Edits to a nanobody against a DUF4180 domain-containing protein

The target was a DUF4180 domain-containing protein from a Pseudomonadota bacterium.

Target sequence: MIVYSLNGERVAEIVAQGAPLDSDRDVSELIAEARGSNAQWVVIPAERLSKDFFRLAATAGGFIEKFVRHKLRLAILGDVEAPAALSEKSVVFLRDSNELYARLGSVK

Starting nanobody, numbered sequentially rather than by an antibody scheme: QVQLVESGGGLVQPGGRLRLSCAASGFTSPFYLVQWYRQSPGTERELVAAIEIGGSGTDYGDSVKGRFTISRDNAKTTVYLEMNSLKPEDTATYYCSAVLNSREYWGRGTQVTVSS

Predicted structure:
């Protein structure tokens, strides 16, 4: 987990290398670590999600709701289709670090 | 391949000044974050300063605010850390790091020693 600040927002960015985040335990541990770092944003690279993650909208929705319930703003970073069933208020889909810094940083 | 090479470290007296450089190469993105960290033996790494490449944001650790300035050249290939009013407490290995696409890149570090 890489922790830093962008434009006054504290960000916990999950490293791209690692096992898929595909269990309730994985999500709970991630949330605990992000909250322990006083993060306001959690950024998850698409590489850490299973390739079928968004095919099962109920599973994806349950995953995202855990972050919402803990007052964590969630962004998914990488080449992923934004599912129409997911609210843009609950999760932000970004293609790469360019879009991440444009959204959260002070890009001009 | 992404590479970060620090330079400009050395021995300086208290109250002195140094300029550290971080030469960045192999970045294909116009936007990324560059950070300076420092570490003394027996301590955890401490964030010193950060700068947005492609943006205007900078940030500083509380212990160096007002004394250190982070900047970049116009070509955005080199990041600088201007260190003024140096104190013995600033003695550490200084590391340049970059964050891009959920990956963290590190230089090998440069030593700064502040001693009378």
């Amino acid at each position: 987990m890489i922790v830093y600040s962008l434009n006054g927002e504290r960000v916990a960015e999950i490293v791209a290398q690692g096992a898929p985040l595909d269990s309730d335990r994985d999500v709970s541990e991630l949330i605990a670590e992000a909250r322990g770092s006083n993060a306001q944003w959690v950024v998850i690279p698409a590489e850490r999600l299973s390739k079928d993650f968004f095919r099962l909208a109920a599973t994806a929705g349950g995953f995202i709701e855990k972050f919402v319930r803990h007052k964590l703003r969630l962004a998914i970073l990488g080449d992923v289709e934004a599912p129409a069933a997911l609210s843009e208020k609950s999760v932000v889909f970004l293609r790469d670090s360019n879009e991440l810094y444009a959204r959260l940083g002070s890009v001009k | 391949q992404v590479q970060l090479v620090e330079s400009g470290g050395g021995l300086v007296q208290p109250g002195g000044r140094l300029r550290l450089s971080c030469a960045a190469s192999g970045f294909t993105s116009p936007f990324y974050l560059v950070q300076w960290y420092r570490q003394s033996p027996g301590t955890e790494r401490e964030l010193v300063a950060a700068i947005e490449i492609g943006g205007s944001g900078t940030d500083y650790g509380d212990s160096v605010k007002g004394r250190f300035t982070i900047s970049r050249d116009n070509a955005k290939t080199t990041v600088y850390l201007e260190m003024n009013s140096l104190k013995p407490e600033d003695t550490a290995t200084y590391y340049c790091s970059a964050v891009l696409n959920s990956r963290e890149y590190w230089g090998r570090g440069t030593q700064v020693t502040v001693s009378s």

All structures and changes in binding described here were computed, and none was measured.

The first step combined E52V in CDR2 with S102T in CDR3. Following these edits, the complex showed greatly impaired predicted binding. Binder Glu52 had rested against target Leu6 and hydrogen-bonded to target Ser106. Binder Ser102 had sat among target Glu13, Val15, Ala16 and Pro45, bonding to Glu13 through both side chain and backbone, and pairing backbones with Ala16. The variant could not be placed reliably, so its contacts were unknown. Threonine's extra methyl group may have disturbed a site closely fitted to serine, but valine also removed the polar group at position 52.

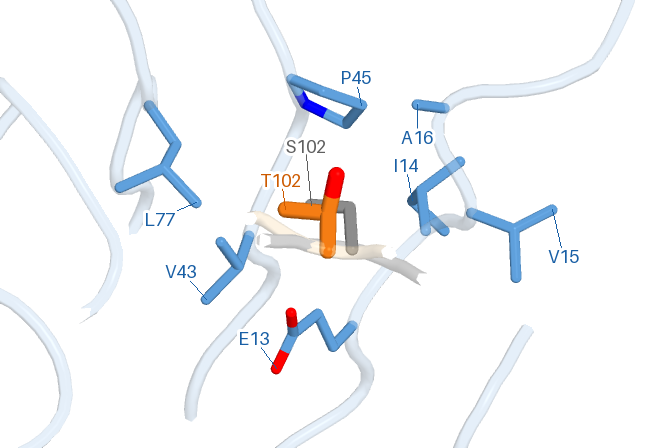
S102T near target Glu13, Val15, Ala16 and Pro45, with the old side chain in gray, the new one in orange and target residues in blue. Only one of the repeated predictions is pictured each time, with dashes for its possible hydrogen bonds; the text follows the consensus of the predictions, so the two can differ.

When Q35L and S102L were modeled on the starting design, the complex was strongly destabilized. Binder Gln35, in CDR1, had only grazed target Tyr4, whereas Ser102 had been closely surrounded. Leucine at 102 added bulk and removed the hydroxyl that had bonded to target Glu13. That was a plausible cause, though no dependable arrangement emerged to confirm it.

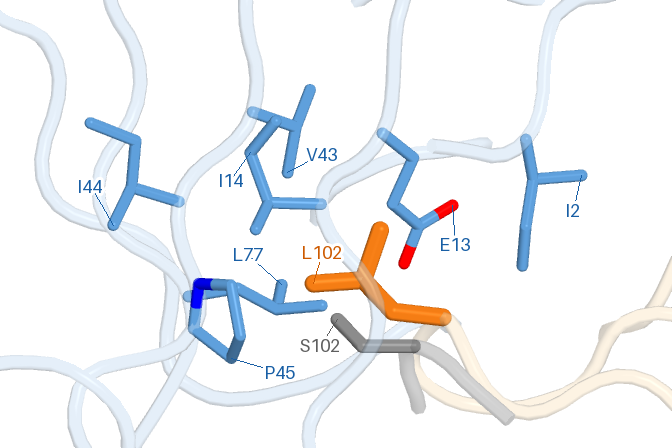
S102L laid onto the earlier design's pose, near target Glu13, Ile14, Pro45 and Leu77.

The third step made E52F and G54V, both in CDR2. This variant's predicted binding far outperformed that of the starting design. Binder Phe52 gave up glutamate's hydrogen bonds to target Ser106 and lay against target Tyr4, Leu6 and Tyr101. Two tyrosines and a leucine offer a largely nonpolar surface, which probably suited an aromatic ring better than a charge. Position 54 made no lasting contact as either glycine or valine, although an effect on loop shape could not be excluded. Elsewhere, binder Gln35 gained a hydrogen bond to the backbone of target Val3, binder Glu104 reached target Val15, and binder Ser29 and Pro30 let go of target Asn98. Both edits were carried forward.

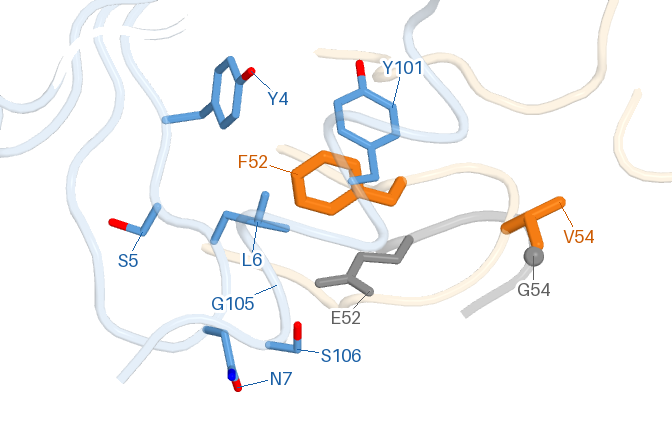
E52F and G54V, with target Tyr4, Leu6, Tyr101 and Ser106.

Next came Y32V in CDR1 and L100P in CDR3, which the prediction placed far below the best design so far. Binder Tyr32 had only brushed target Tyr101, and binder Leu100 had scarcely met target Ser97. These light contacts did not explain the loss, and the variant's position was uncertain. Proline restricts the backbone and removes its amide hydrogen, so it may have distorted the loop just ahead of binder Asn101 and Ser102.

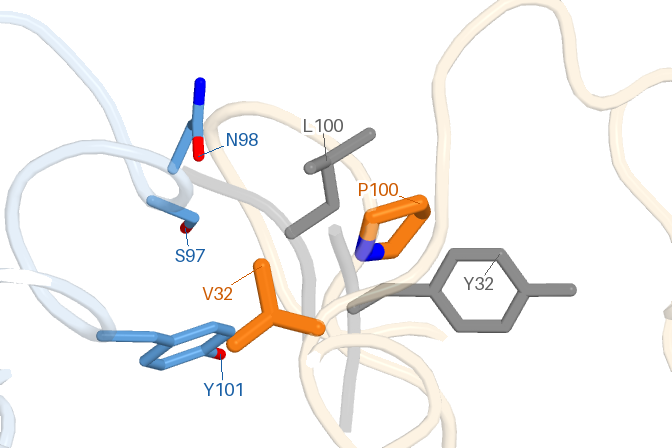
Y32V and L100P laid onto the earlier design's pose, beside target Ser97, Asn98 and Tyr101.

Following F31I and Y32H, both in CDR1, computed binding was much weaker. Binder Phe31 had leaned on target Asn98, while isoleucine there found no stable partner. His32 lay against target Ser97, and binder Asn101 lost two of its hydrogen bonds to that same serine. The new contact may have come at the expense of better ones in the neighboring loop, although the two edits could not be separated.

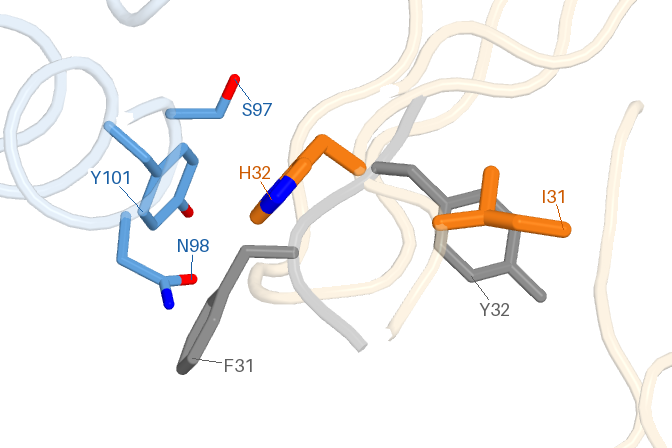
F31I and Y32H, with target Ser97, Asn98 and Tyr101.

When Q35E and S56T were modeled, the complex was greatly destabilized. Binder Ser56, in CDR2, had held no persistent contact, but Gln35 had bonded to the backbone of target Val3. A glutamine amide can donate a hydrogen bond, which charged glutamate cannot, and a charge is costly to shield from water. Either effect could have mattered, but the variant gave no trustworthy structure to inspect.

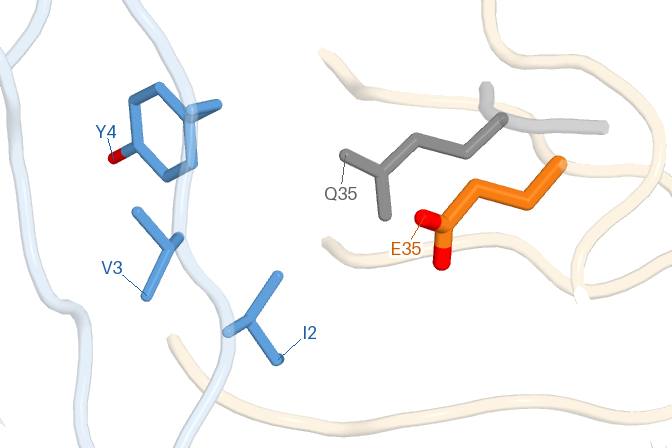
Q35E beside target Ile2, Val3 and Tyr4.

The variant with S102I and E104M fell far short of the best design so far in predicted binding. Isoleucine put a branched hydrocarbon where serine had bonded to target Glu13. Binder Glu104 had lain against target Ile2 and Val15, nonpolar neighbors that might have suited methionine. Any such benefit was hidden in a pair that left the binding geometry unresolved.

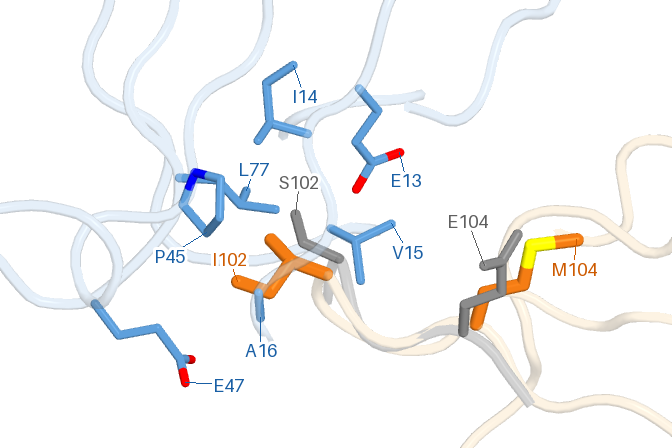
S102I and E104M laid onto the earlier design's pose, near target Glu13, Val15, Ala16 and Pro45.

Modeling of S56F with N101R placed the pair far below the best design so far. While binder Ser56 had no regular partner, binder Asn101 had touched target Asp96 and made three hydrogen bonds with target Ser97, involving the backbone and side chain of each. Such a network probably depended on the reach of a short, neutral amide, which arginine could not reproduce. The new contacts could not be assigned.

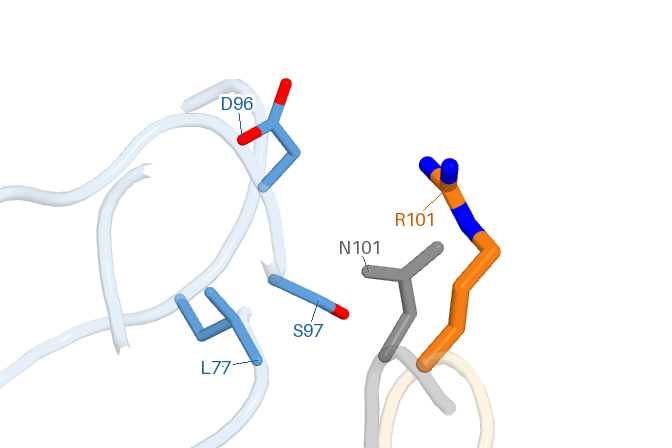
N101R near target Leu77, Asp96 and Ser97.

Following L33Q and L100E, the complex showed severely impaired predicted binding. Binder Leu33 had pressed against target Tyr4, and binder Leu100 had made only glancing contact with target Ser97. Both edits made a nonpolar side chain polar, perhaps weakening the packing against the tyrosine or within the binder's own loops. No reliable bound arrangement was found.

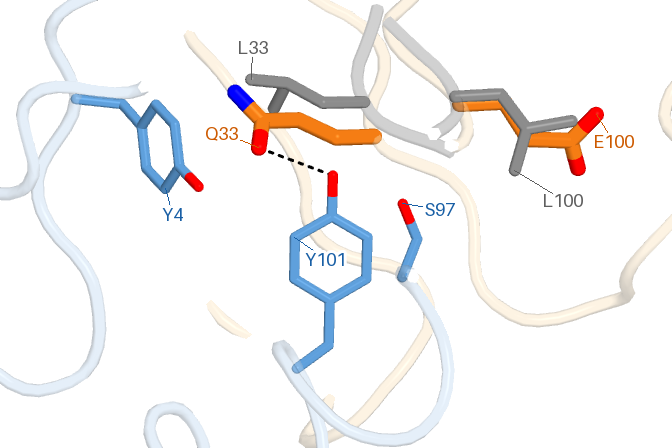
L33Q and L100E, with target Tyr4, Ser97 and Tyr101.

When Y32H was modeled with V54P, the complex was strongly destabilized. Both new residues found partners: His32 bonded to target Glu13 and touched target Ser97, while Pro54 met target Asn98. However, binder Phe31 lost its contact with that asparagine, and binder Asn101 again lost two hydrogen bonds to target Ser97. The gains at the edited positions apparently counted for less than the losses elsewhere.

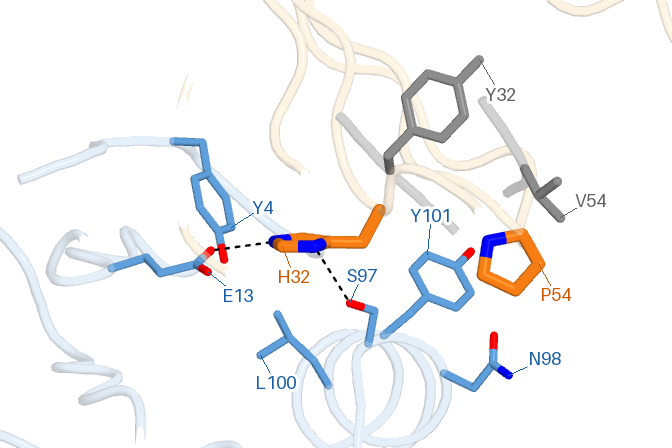
Y32H and V54P, with target Glu13, Ser97, Asn98 and Tyr101.

The variant carrying S102A and E104N underperformed the best design so far by a wide predicted margin. Alanine removed the hydroxyl that had bonded to target Glu13, and asparagine shortened the side chain that had reached target Ile2 and Val15. The model did not settle on a placement. Since alanine could hardly crowd the site, the result suggested that serine's hydroxyl mattered as well as its size, though E104N may have shared the blame.

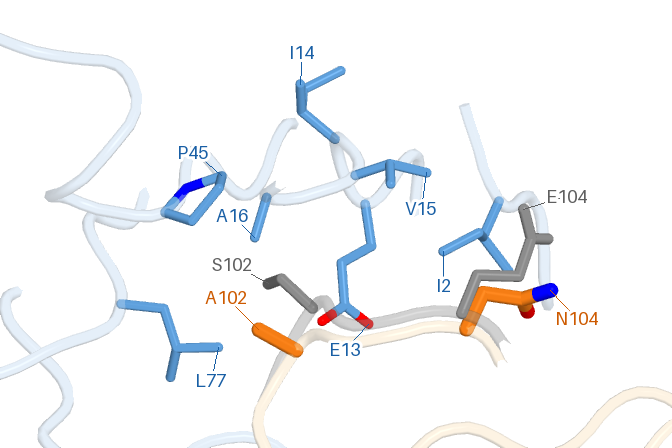
S102A and E104N laid onto the earlier design's pose, near target Ile2, Glu13, Val15 and Pro45.

The calculation for V99I with N101E put it far below the best design so far. Binder Val99 had rested on target Ile2, and isoleucine added a carbon there. Glutamate at 101 lengthened the side chain, removed a hydrogen-bond donor facing target Ser97 and would have brought a negative charge near target Asp96. Disruption of that polar site seemed likely, but the modeled complex was too uncertain to show it.

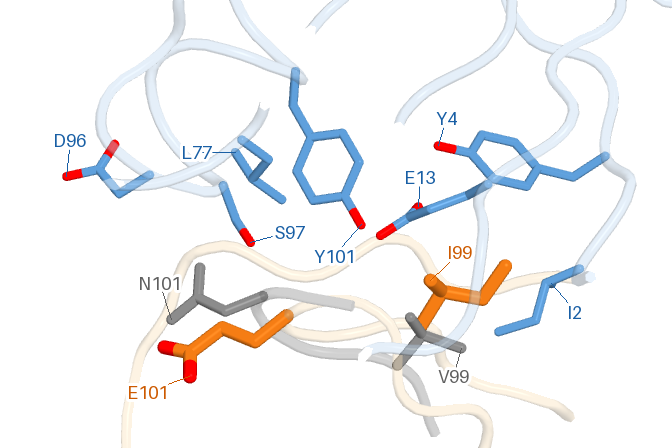
V99I and N101E, with target Ile2, Asp96 and Ser97.

Following Q35M and S102R, expected binding dropped sharply. Methionine lacked the amide that had bonded to the backbone of target Val3, and arginine was probably a poor fit for the space serine had occupied among target Glu13, Ala16 and Pro45. A salt bridge to Glu13 might have looked attractive, but no credible complex supported one.

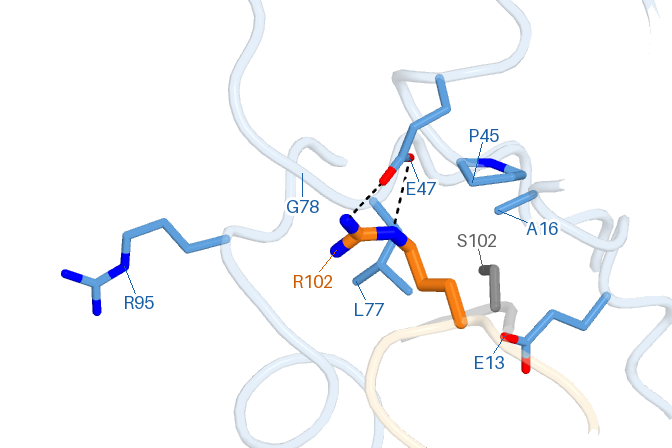
S102R among target Glu13, Ala16, Pro45 and Glu47.

When S56D and E104Q were modeled, the complex was stabilized. Binder Gln104 kept glutamate's length and its contacts with target Ile2 and Val15, and its backbone gained a hydrogen bond to target Gln17. Shedding a charge beside those nonpolar residues may have helped. Asp56 only skimmed target Tyr101, while the unedited binder Tyr32 gained a hydrogen bond to target Tyr4 and packing against target Tyr4 and Ser97. Binder Phe31 lost its contact with target Asn98. Neither edit was tested alone, and both were carried forward alongside E52F and G54V.

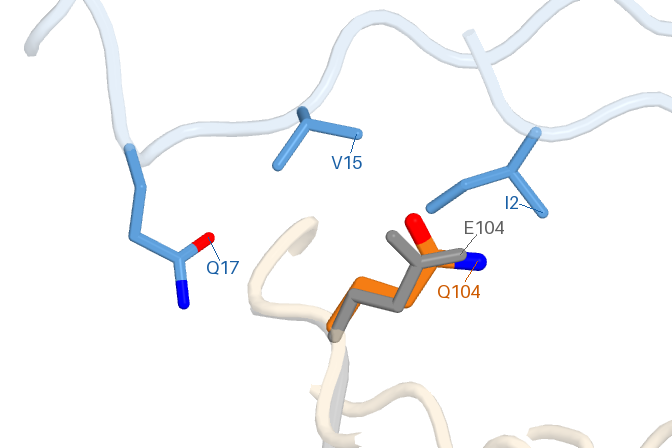
E104Q with target Ile2, Val15 and Gln17.

The next variant, with Y32H and V54K, trailed far behind the updated design in predicted binding. Binder Tyr32 had by now been nestled against target Tyr4, Ser97, Leu100 and Tyr101. The smaller histidine kept only Ser97 and Tyr101 and lost the hydrogen bond to Tyr4. Binder Val54 had come to rest on target Tyr101, whereas lysine found no lasting contact. Binder Arg103 gained a contact with target Ala16, but binder Asn101 lost its bond to the backbone of target Ser97. That bond disappeared in all three variants containing Y32H, suggesting that position 32 influenced how CDR3 sat.

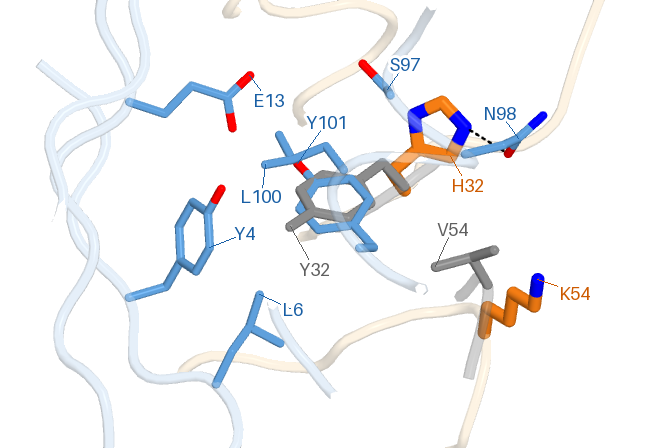
Y32H and V54K, with target Tyr4, Ser97, Leu100 and Tyr101.

The prediction for D56F with D59L, both in CDR2, placed it below the best design so far. The two aspartates had only lightly touched target Tyr101 and Ser5, respectively. Phe56 spread across target Leu6, Tyr101 and Gly105, Leu59 met target Tyr4, and binder Phe31 regained target Asn98. Yet binder Tyr32 lost its hydrogen bond to target Tyr4 and its packing against target Tyr4 and Ser97. The added hydrophobic contact seemingly did not repay that loss.

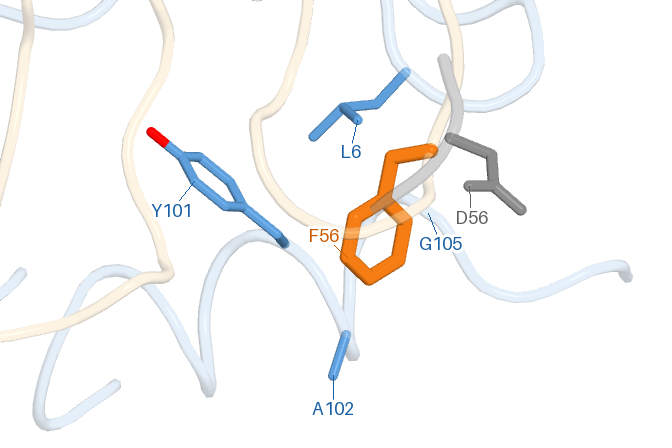
D56F near target Leu6, Tyr101, Ala102 and Gly105.

The best design overall came from the fourteenth step and carried E52F, G54V, S56D and E104Q. Its predicted binding was far better than that of the starting nanobody, and its interface was modeled with confidence.

Final sequence: QVQLVESGGGLVQPGGRLRLSCAASGFTSPFYLVQWYRQSPGTERELVAAIFIVGDGTDYGDSVKGRFTISRDNAKTTVYLEMNSLKPEDTATYYCSAVLNSRQYWGRGTQVTVSS

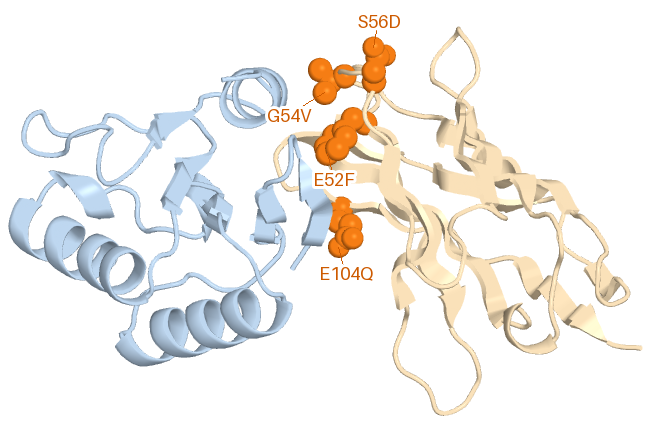
The whole final complex, with the target in pale blue, the binder in pale orange and the side chains that differ from the start as orange spheres.

Taken together, the predictions favored aromatic and nonpolar side chains over the patch formed by target Tyr4, Leu6 and Tyr101. Binder Phe52, Tyr32, Leu33 and Val54 supplied these, with Gln35 bonding to the nearby backbone of target Val3. In CDR3 they favored short polar residues: Asn101 against target Ser97, and Ser102 against target Glu13 and Ala16. Around that pair, binder Val99 covered target Ile2, binder Arg103 formed a salt bridge with target Glu47, and a neutral glutamine at 104 spanned target Ile2, Val15 and Gln17.

The predictions disfavored every variant that replaced binder Tyr32, Gln35, Asn101 or Ser102, even with a similar residue, as well as those that altered binder Leu33 or Leu100. Because edits always came in pairs, these preferences remained inferences about individual positions. Contact with target Asn98 appeared dispensable, having been lost in both improvements. New contacts were not favored when they cost the hydrogen bonds to target Ser97 or Tyr4.